The target is a bacterial HPr domain-containing protein.

Target sequence: MNYGERLVTVENRLGLHARPAAELVKLAAKFESEITISKDEMAVNGKSILGVMTLAAECGSVLLLKAEGADAERAVEELAKLLAHNYQEE

Starting binder, a nanobody, numbered sequentially along its chain: EVQLVESGGGLVQPGGSLRLSCVGSGRISNFEGMGWYRQAPGQEPEFLARIFSDGRTFYADSVKGRFTISRDLAKSTVYLQMDYLKPEDTAVYYCNALLRGGGGFAWGQGTQVTVSS

Structure prediction before any mutation:
């Protein structure tokens, strides 16, 4: 069983709102690993749209991505890429 | 309030060893886990190691075999033993605690490690 962790800063000017949150959850769902996303004193299930939306991460928020499972290291890498770069057109 | 204080950083020659300490407020067994990150100037923070409350440990591939995380629950302290240090290990090293019950995480202030001949 593998484990992965990665820190990432939200680069989207409008933060992790409904559209980027939905894309994040869609990507997270492709991995077998359990995925947890933390901001400050809150941690949520990365495969739950309600959980991710509750995080209310603004631009500049530092998130800790955690994954545990067979594909954990790949999961945190891909999720970090999405959070750091996918939102530039917004 | 969670407080984490790192110590043990310093200047060391390549091939040398250092042991970092992180003293946590209260009982560290009350955290979900504790671990270490590092950050060199101009680079993203890098995960190094995590020790969970049940004693399981995990390491980043970049340090596996050279770094060892351990703890002393009686002293509320987590350690990072760093062996065979290389110039690329130069960075500020941060202690990190995972809080229970959906509580997120906490950071220490950091301790500088410089590996230079």
């Amino acid at each position: 069983m593998n484990y992965g962790e990665r820190l990432v800063t939200v680069e989207n000017r409008l933060g992790l709102h409904a559209r980027p949150a939905a894309e994040l959850v869609k990507l997270a769902a492709k991995f077998e690993s359990e995925i947890t996303i933390s901001k400050d004193e809150m941690a949520v299930n990365g495969k739950s749209i309600l959980g991710v939306m509750t995080l209310a991460a603004e631009c500049g928020s530092v998130l800790l991505l955690k994954a545990e499972g067979a594909d954990a290291e790949r999961a945190v890498e891909e999720l970090a890429k999405l959070l750091a770069h996918n939102y530039q057109e917004e | 309030e969670v407080q984490l204080v790192e110590s043990g950083g310093g200047l060391v020659q390549p091939g040398g060893s250092l042991r970092l300490s992180c003293v946590g407020s209260g009982r560290i067994s009350n955290f979900e886990g504790m671990g270490w990150y590092r950050q060199a100037p101009g680079q993203e923070p890098e995960f190094l190691a995590r020790i969970f409350s049940d004693g399981r440990t995990f390491y980043a591939d970049s340090v596996k075999g050279r770094f060892t995380i351990s703890r002393d629950l009686a002293k509320s302290t987590v350690y990072l033993q760093m062996d065979y240090l290389k110039p690329e290990d130069t960075a500020v090293y941060y202690c990190n605690a995972l809080l229970r019950g959906g509580g997120g995480f906490a950071w220490g202030q950091g301790t500088q490690v410089t590996v230079s001949s």

All structures and changes in binding described here are computed, not measured.

## Gly102→Phe and Phe105→His

According to the prediction, Gly102→Phe and Phe105→His, both in CDR3, make the binder much better at holding the target. Phe102 keeps the backbone hydrogen bond to target Ala43 and now lays a ring against Ala43 and Val44. His105 retains the old ring's contacts with target Ser38, Lys39, Asp40 and Leu64 and adds hydrogen bonding to Ser38, a polar partner that phenylalanine's side chain cannot satisfy. Either mutation may drive the gain, and this mutant becomes the current lead.

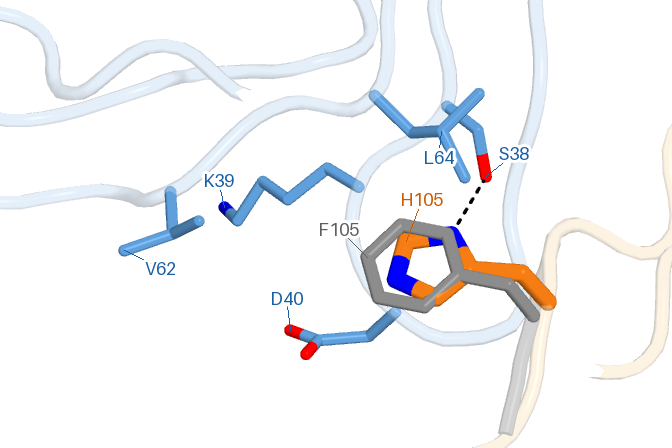
Phe105→His near target Ser38, Lys39, Asp40 and Leu64, with the old side chain gray, the new one orange and target residues blue. Dashes in these pictures mark polar contacts in a single prediction; a bond that most other predictions lack is treated as absent in the text.

## Asn96→Met and Gly103→His

The mutant carrying Asn96→Met and Gly103→His in CDR3 is predicted to bind far worse. Met96 reaches target Leu64, which asparagine only grazed, but binder Leu98 loses its contact there, perhaps crowded out. His103 stays peripheral, and binder His105 trades its backbone hydrogen bond with target Ser38 for a bond to the Asp40 backbone. Neither mutation is kept.

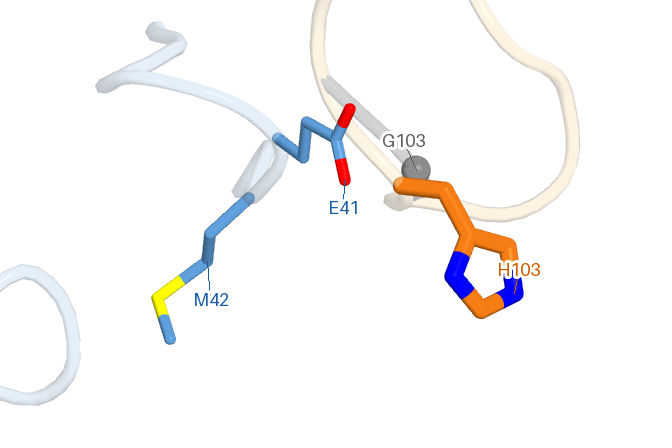
Gly103→His near target Glu41 and Met42.

## Phe52→Met and Phe58→Tyr

What Phe52→Met and Phe58→Tyr do to predicted binding is strengthen it. Both CDR2 phenylalanines rested against target Tyr3. Met52 largely withdraws, while Tyr58 holds Tyr3 and extends to target Met1. That broader contact may outweigh the lost salt bridge between binder Arg56 and target Glu68, which now has the like-charged binder Glu32 nearby. This mutant takes over as the current lead.

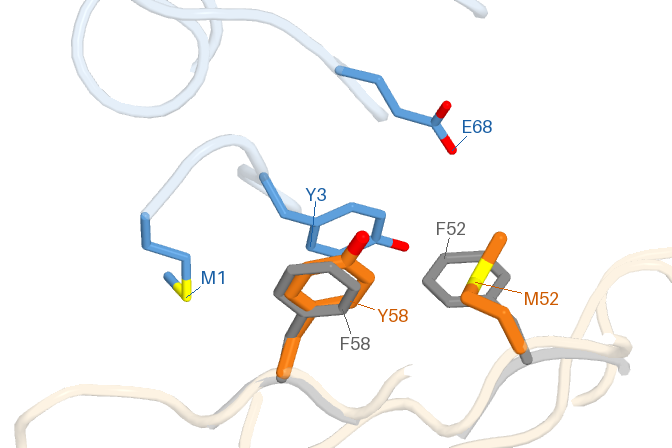
Phe52→Met and Phe58→Tyr with target Met1, Tyr3 and Glu68.

## Glu32→Gln and Met52→Tyr

Once Glu32→Gln and Met52→Tyr are introduced, the predicted interaction weakens sharply, and no reliable binding arrangement emerges. Glutamine lacks the charge with which Glu32, in CDR1, paired with target Lys66, and tyrosine puts a rigid ring near target Tyr3 and Glu68. Either could be responsible, and both are dropped.

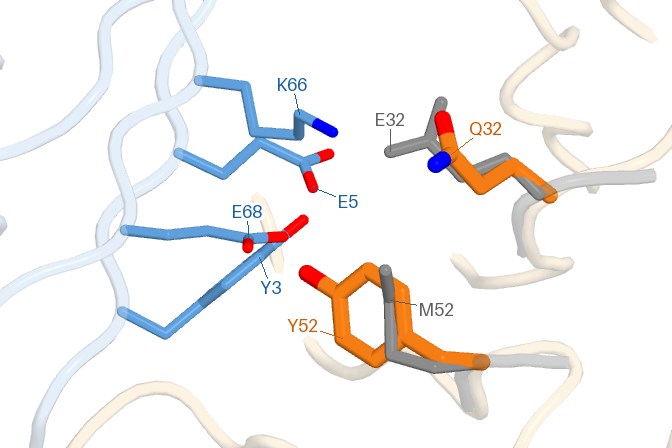
Glu32→Gln and Met52→Tyr laid onto the earlier pose, with target Tyr3, Glu5, Lys66 and Glu68.

## Glu32→Trp and Gly103→Gln

All told, the Glu32→Trp, Gly103→Gln mutant is expected to bind much more weakly. Trp32 lies against target Lys66 but cannot form the salt bridge, and Gln103 only skims the target's Asp40–Glu41 loop. Binder Arg56 regains target Glu68, to no avail. The result suggests that Lys66 needs a countercharge more than a ring. The current lead stands.

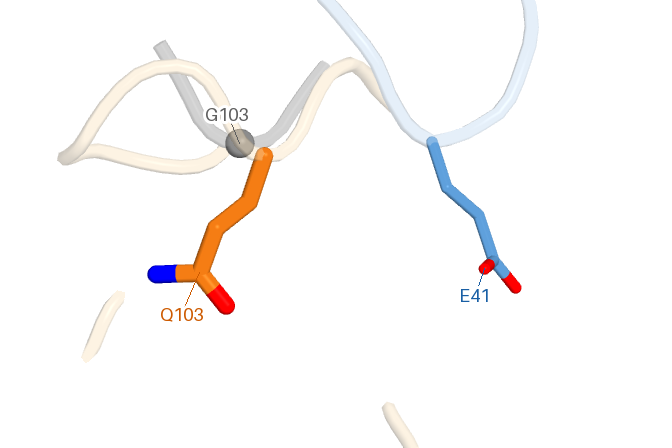
Gly103→Gln beside target Glu41.

## Leu98→Arg and Gly103→Ile

By prediction, Leu98→Arg and Gly103→Ile leave the binder much worse at holding the target, with no dependable pose. Leu98, in CDR3, met target Leu64 in a nonpolar pairing. Arginine would bring a positive charge to that patch, close to target Lys66, although branched Ile103 could also strain the binder's loop. Both are discarded.

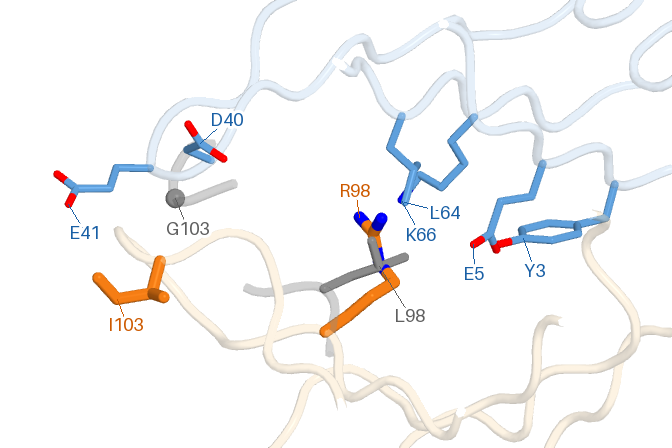
Leu98→Arg and Gly103→Ile with target Asp40, Glu41, Leu64 and Lys66.

## Tyr59→Phe and Gly103→Arg

With Tyr59→Phe and Gly103→Arg, the computed binding is about the same. Position 59, in CDR2, only brushes target Met1 with or without its hydroxyl. Arg103, like the glycine, hovers near target residues Asp40 to Ala43 without engaging them. Position 103 can evidently accept a large side chain, but the current lead is unchanged.

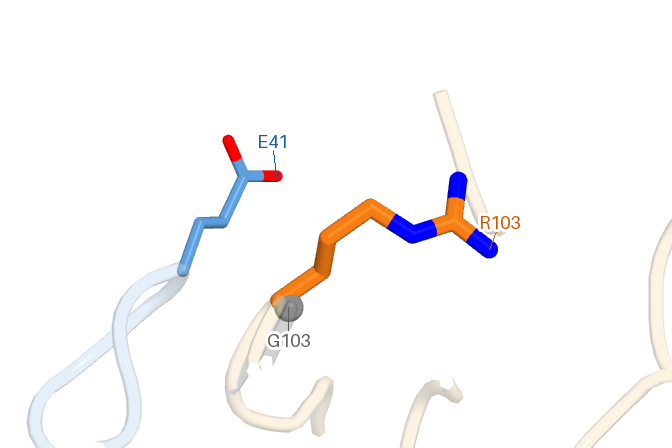
Gly103→Arg beside target Glu41.

## Tyr58→Ala, Gly103→Arg and Gly104→Asn

The predicted effect of Tyr58→Ala, Gly103→Arg and Gly104→Asn is to weaken binding greatly. Ala58 still touches target Tyr3 but no longer reaches Met1. In CDR3, Arg103 settles against target Glu41, yet Asn104 gains no firm contact and binder Phe102 loses its backbone bond to target Ala43. Since Arg103 was tolerated before, the lost ring or the lost Gly104 is the likelier cause. None is adopted.

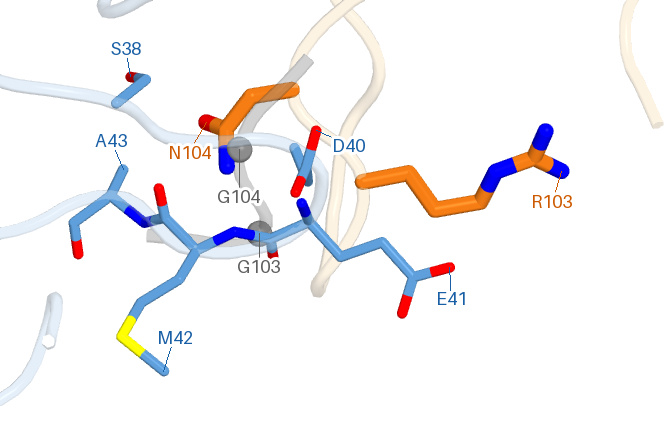
Gly103→Arg and Gly104→Asn along target Ser38, Asp40, Glu41 and Ala43.

## Met52→Phe, Phe102→Gly and His105→Pro

Once Met52→Phe, Phe102→Gly and His105→Pro are in place, the modelled interaction becomes far weaker. Phe52 returns to target Tyr3. Gly102 gives up target Ala43 and Val44, bonding instead to Ser38 through the backbone. Proline has neither a backbone NH nor a polar side chain, and position 105 keeps only a faint contact with target Leu64. Dismantling these CDR3 contacts probably explains the decline, and the current lead remains.

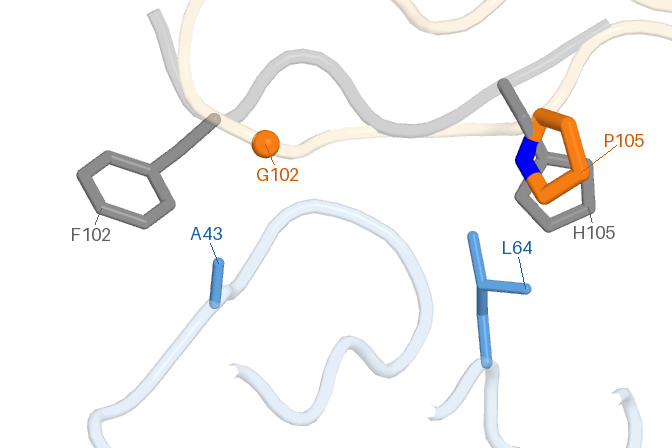
Phe102→Gly and His105→Pro near target Ala43 and Leu64, with the old binder laid onto the new pose.

## Thr57→Ile, Leu99→Arg and Gly103→Arg

Overall, the mutant with Thr57→Ile, Leu99→Arg and Gly103→Arg is predicted to bind more strongly. Leu99, in CDR3, had no stable partner, whereas Arg99 forms a salt bridge with Glu41 in the target's acidic loop. Position 57, in CDR2, makes no lasting contact before or after, and Arg103 stays marginal. The salt bridge is the most plausible source of the gain, and all three mutations pass into the current lead.

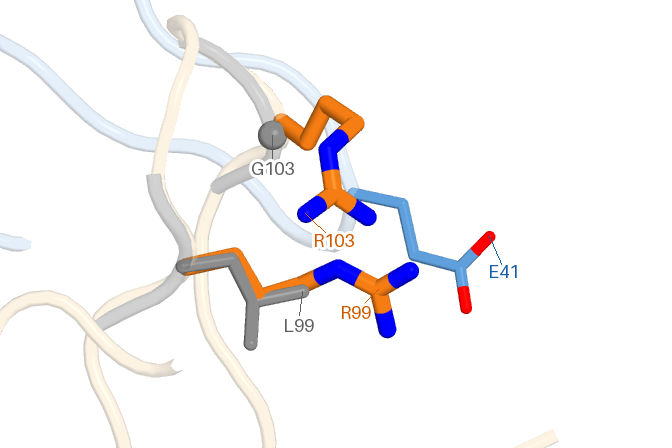
Leu99→Arg and Gly103→Arg with target Glu41.

## Arg50→Glu, Leu98→Glu and Arg103→Glu

According to the prediction, Arg50→Glu, Leu98→Glu and Arg103→Glu make the binder far worse at holding the target, and no credible pose is found. Arg50, in CDR2, lay against target Tyr3 and paired with Glu5, which a glutamate should repel. Glu98 would put charge against nonpolar target Leu64, and Glu103 would approach the acidic loop. All three are set aside.

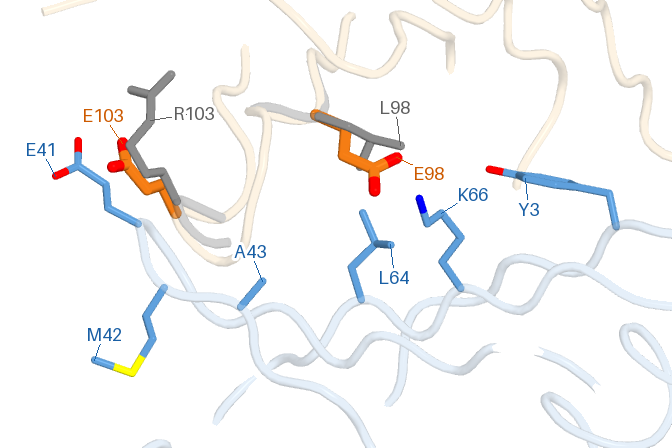
Leu98→Glu and Arg103→Glu laid onto the earlier pose, with target Glu41, Leu64 and Lys66.

## Arg103→Gly and His105→Val

The Arg103→Gly, His105→Val mutant is expected to bind worse. Val105 preserves the backbone bond to target Asp40 and the contact with Leu64, but loses the hydrogen bond to Ser38 and the packing against Ser38 and Lys39. Position 103 is peripheral either way, so histidine's removal is the likelier cause. The current lead is retained.

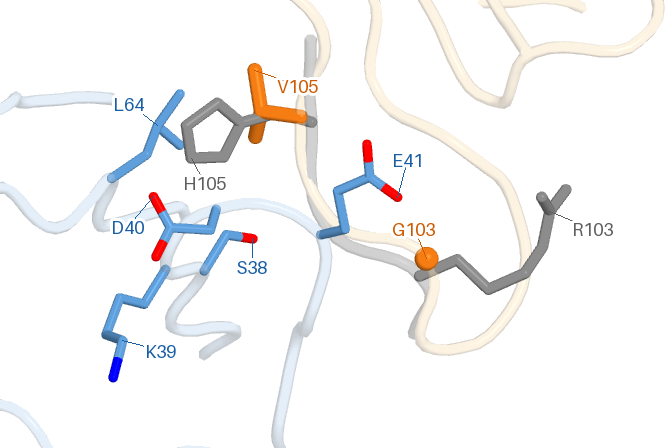
Arg103→Gly and His105→Val with target Ser38, Lys39, Asp40, Glu41 and Leu64.

## Arg99→Ser and Phe102→Met

What Arg99→Ser and Phe102→Met do to computed binding is weaken it. Short, uncharged Ser99 loses the salt bridge with target Glu41. Met102 maintains the ring's contacts with target Ala43 and Val44 and also reaches Thr36. This points to the missing charge pair, though methionine may contribute. Neither is carried forward.

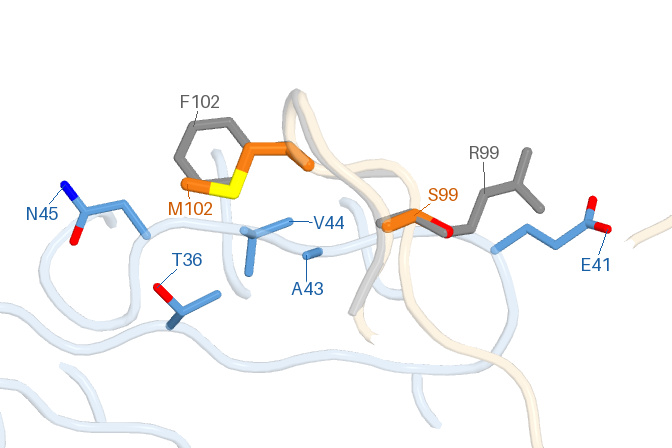
Arg99→Ser and Phe102→Met with target Thr36, Glu41, Ala43 and Val44.

## Arg99→Tyr and Gly104→Val

Once Arg99→Tyr and Gly104→Val are introduced, the predicted interaction weakens severely. Tyr99 lets go of target Glu41. Val104, where glycine had only light contacts, meets target Leu64 and bonds to the Asp40 backbone. However, the binder shifts, and its Glu32 and Arg50 lose target Lys66 and Tyr3, respectively. As with asparagine, a side chain at 104 may disturb the fit. Both mutations are rejected.

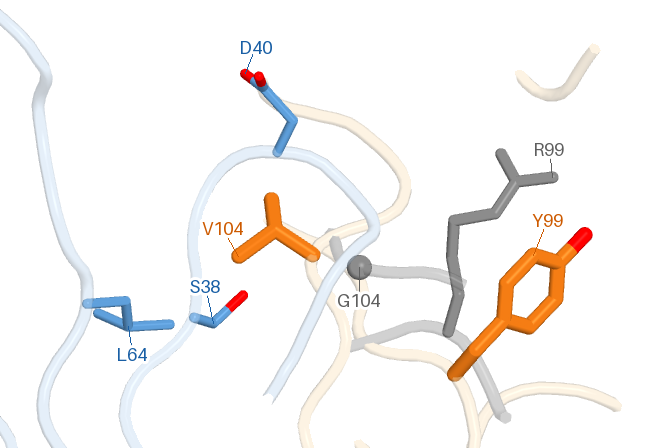
Arg99→Tyr and Gly104→Val with target Ser38, Asp40 and Leu64, the old binder laid onto the new pose.

## Met52→Phe, Phe102→Gly and His105→Gln

All told, the mutant combining Met52→Phe, Phe102→Gly and His105→Gln is predicted to bind much more weakly. Phe52 regains target Tyr3, and the CDR3 backbone bonds to target Ala43 and Asp40 survive. But Gly102 cannot cover Ala43 and Val44, and Gln105, though polar, loses target Ser38 and Lys39. Backbone pairing alone appears insufficient, and the current lead holds.

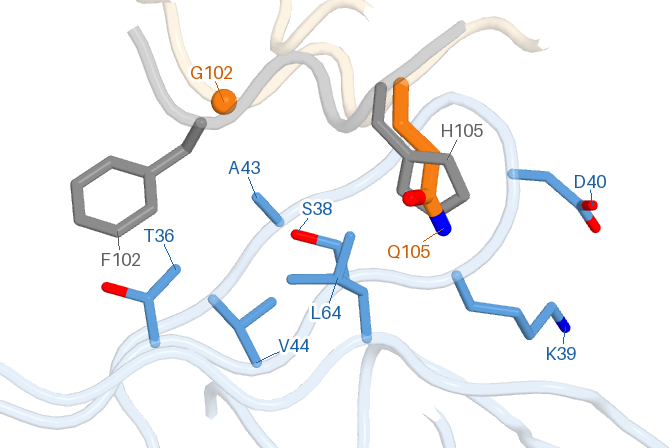
Phe102→Gly and His105→Gln with target Ser38, Lys39, Asp40, Ala43, Val44 and Leu64.

## Arg50→Leu and Tyr58→Phe

In the prediction, Arg50→Leu and Tyr58→Phe make the binder much worse at holding the target, leaving its placement uncertain. Leucine cannot pair with target Glu5, and Phe58 lacks the hydroxyl of the tyrosine that reached target Met1. Earlier designs docked with Phe58, so suspicion falls mainly on position 50. Neither mutation stays.

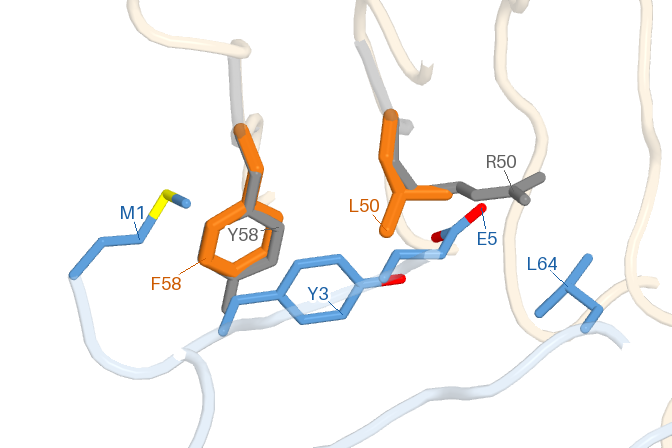
Arg50→Leu and Tyr58→Phe laid onto the earlier pose, with target Met1, Tyr3 and Glu5.

## Arg50→Asn and Phe102→Leu

The Arg50→Asn, Phe102→Leu mutant is predicted to bind far worse, again without a trustworthy pose. Asparagine is polar but lacks the length and charge that served target Tyr3 and Glu5. Leu102 offers target Ala43 and Val44 a smaller nonpolar surface. Even glycine at 102 allowed docking, which implicates the loss of Arg50. The current lead is kept.

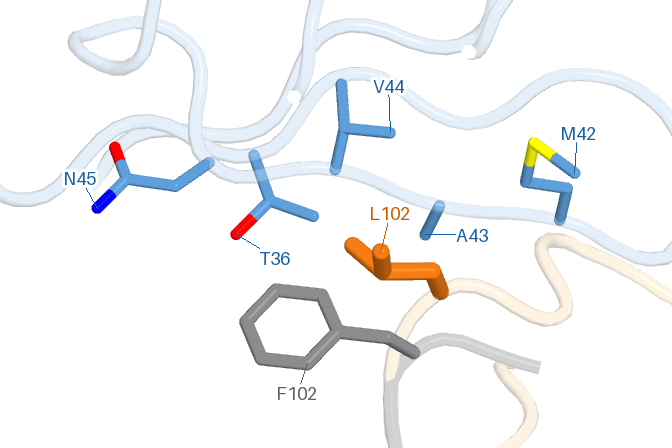
Phe102→Leu laid onto the earlier pose, with target Thr36, Ala43 and Val44.

## What the predictions favor

The best design carries Phe52→Met, Thr57→Ile, Phe58→Tyr, Leu99→Arg, Gly102→Phe, Gly103→Arg and Phe105→His. It has a confidently modelled interface and is predicted to bind far better than the starting nanobody.

Final sequence: EVQLVESGGGLVQPGGSLRLSCVGSGRISNFEGMGWYRQAPGQEPEFLARIMSDGRIYYADSVKGRFTISRDLAKSTVYLQMDYLKPEDTAVYYCNALRRGFRGHAWGQGTQVTVSS

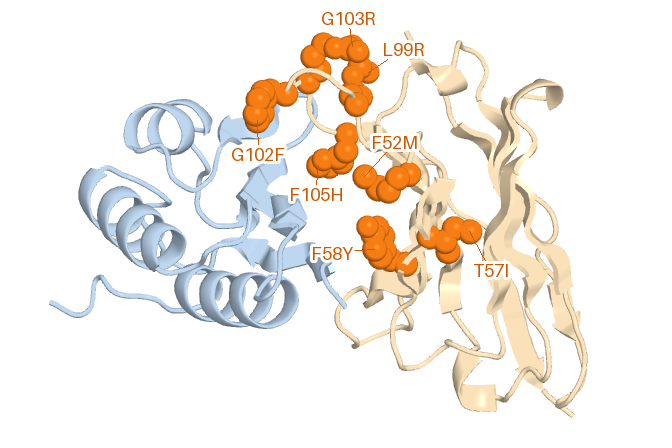
The final complex, with the target pale blue, the binder pale orange and the changed side chains as orange spheres.

Because the mutations came in groups, each position's role is an inference. The predictions favor a binder that covers the target's strands and matches their charges, with Arg50 opposite target Glu5 and Glu32 opposite target Lys66, while Arg99 reaches Glu41 in the target's loop.

In CDR3, they favor backbone hydrogen bonds to target Asp40 and Ala43, supported by a nonpolar ring at 102 over Ala43 and Val44, histidine at 105 for Ser38, and leucine at 98 against Leu64. Elsewhere, binder Tyr58 covers target Met1 and Tyr3, while framework residues Tyr37, Pro45, Phe47 and Trp107 enclose target Glu5 and Leu7.

The predictions argue against replacing Arg50, removing the charges at 32 or 99, putting charge at 98, stripping the rings from 58, 102 or 105, or adding a side chain at Gly104. Binder positions 57, 59 and 103 contribute little direct contact.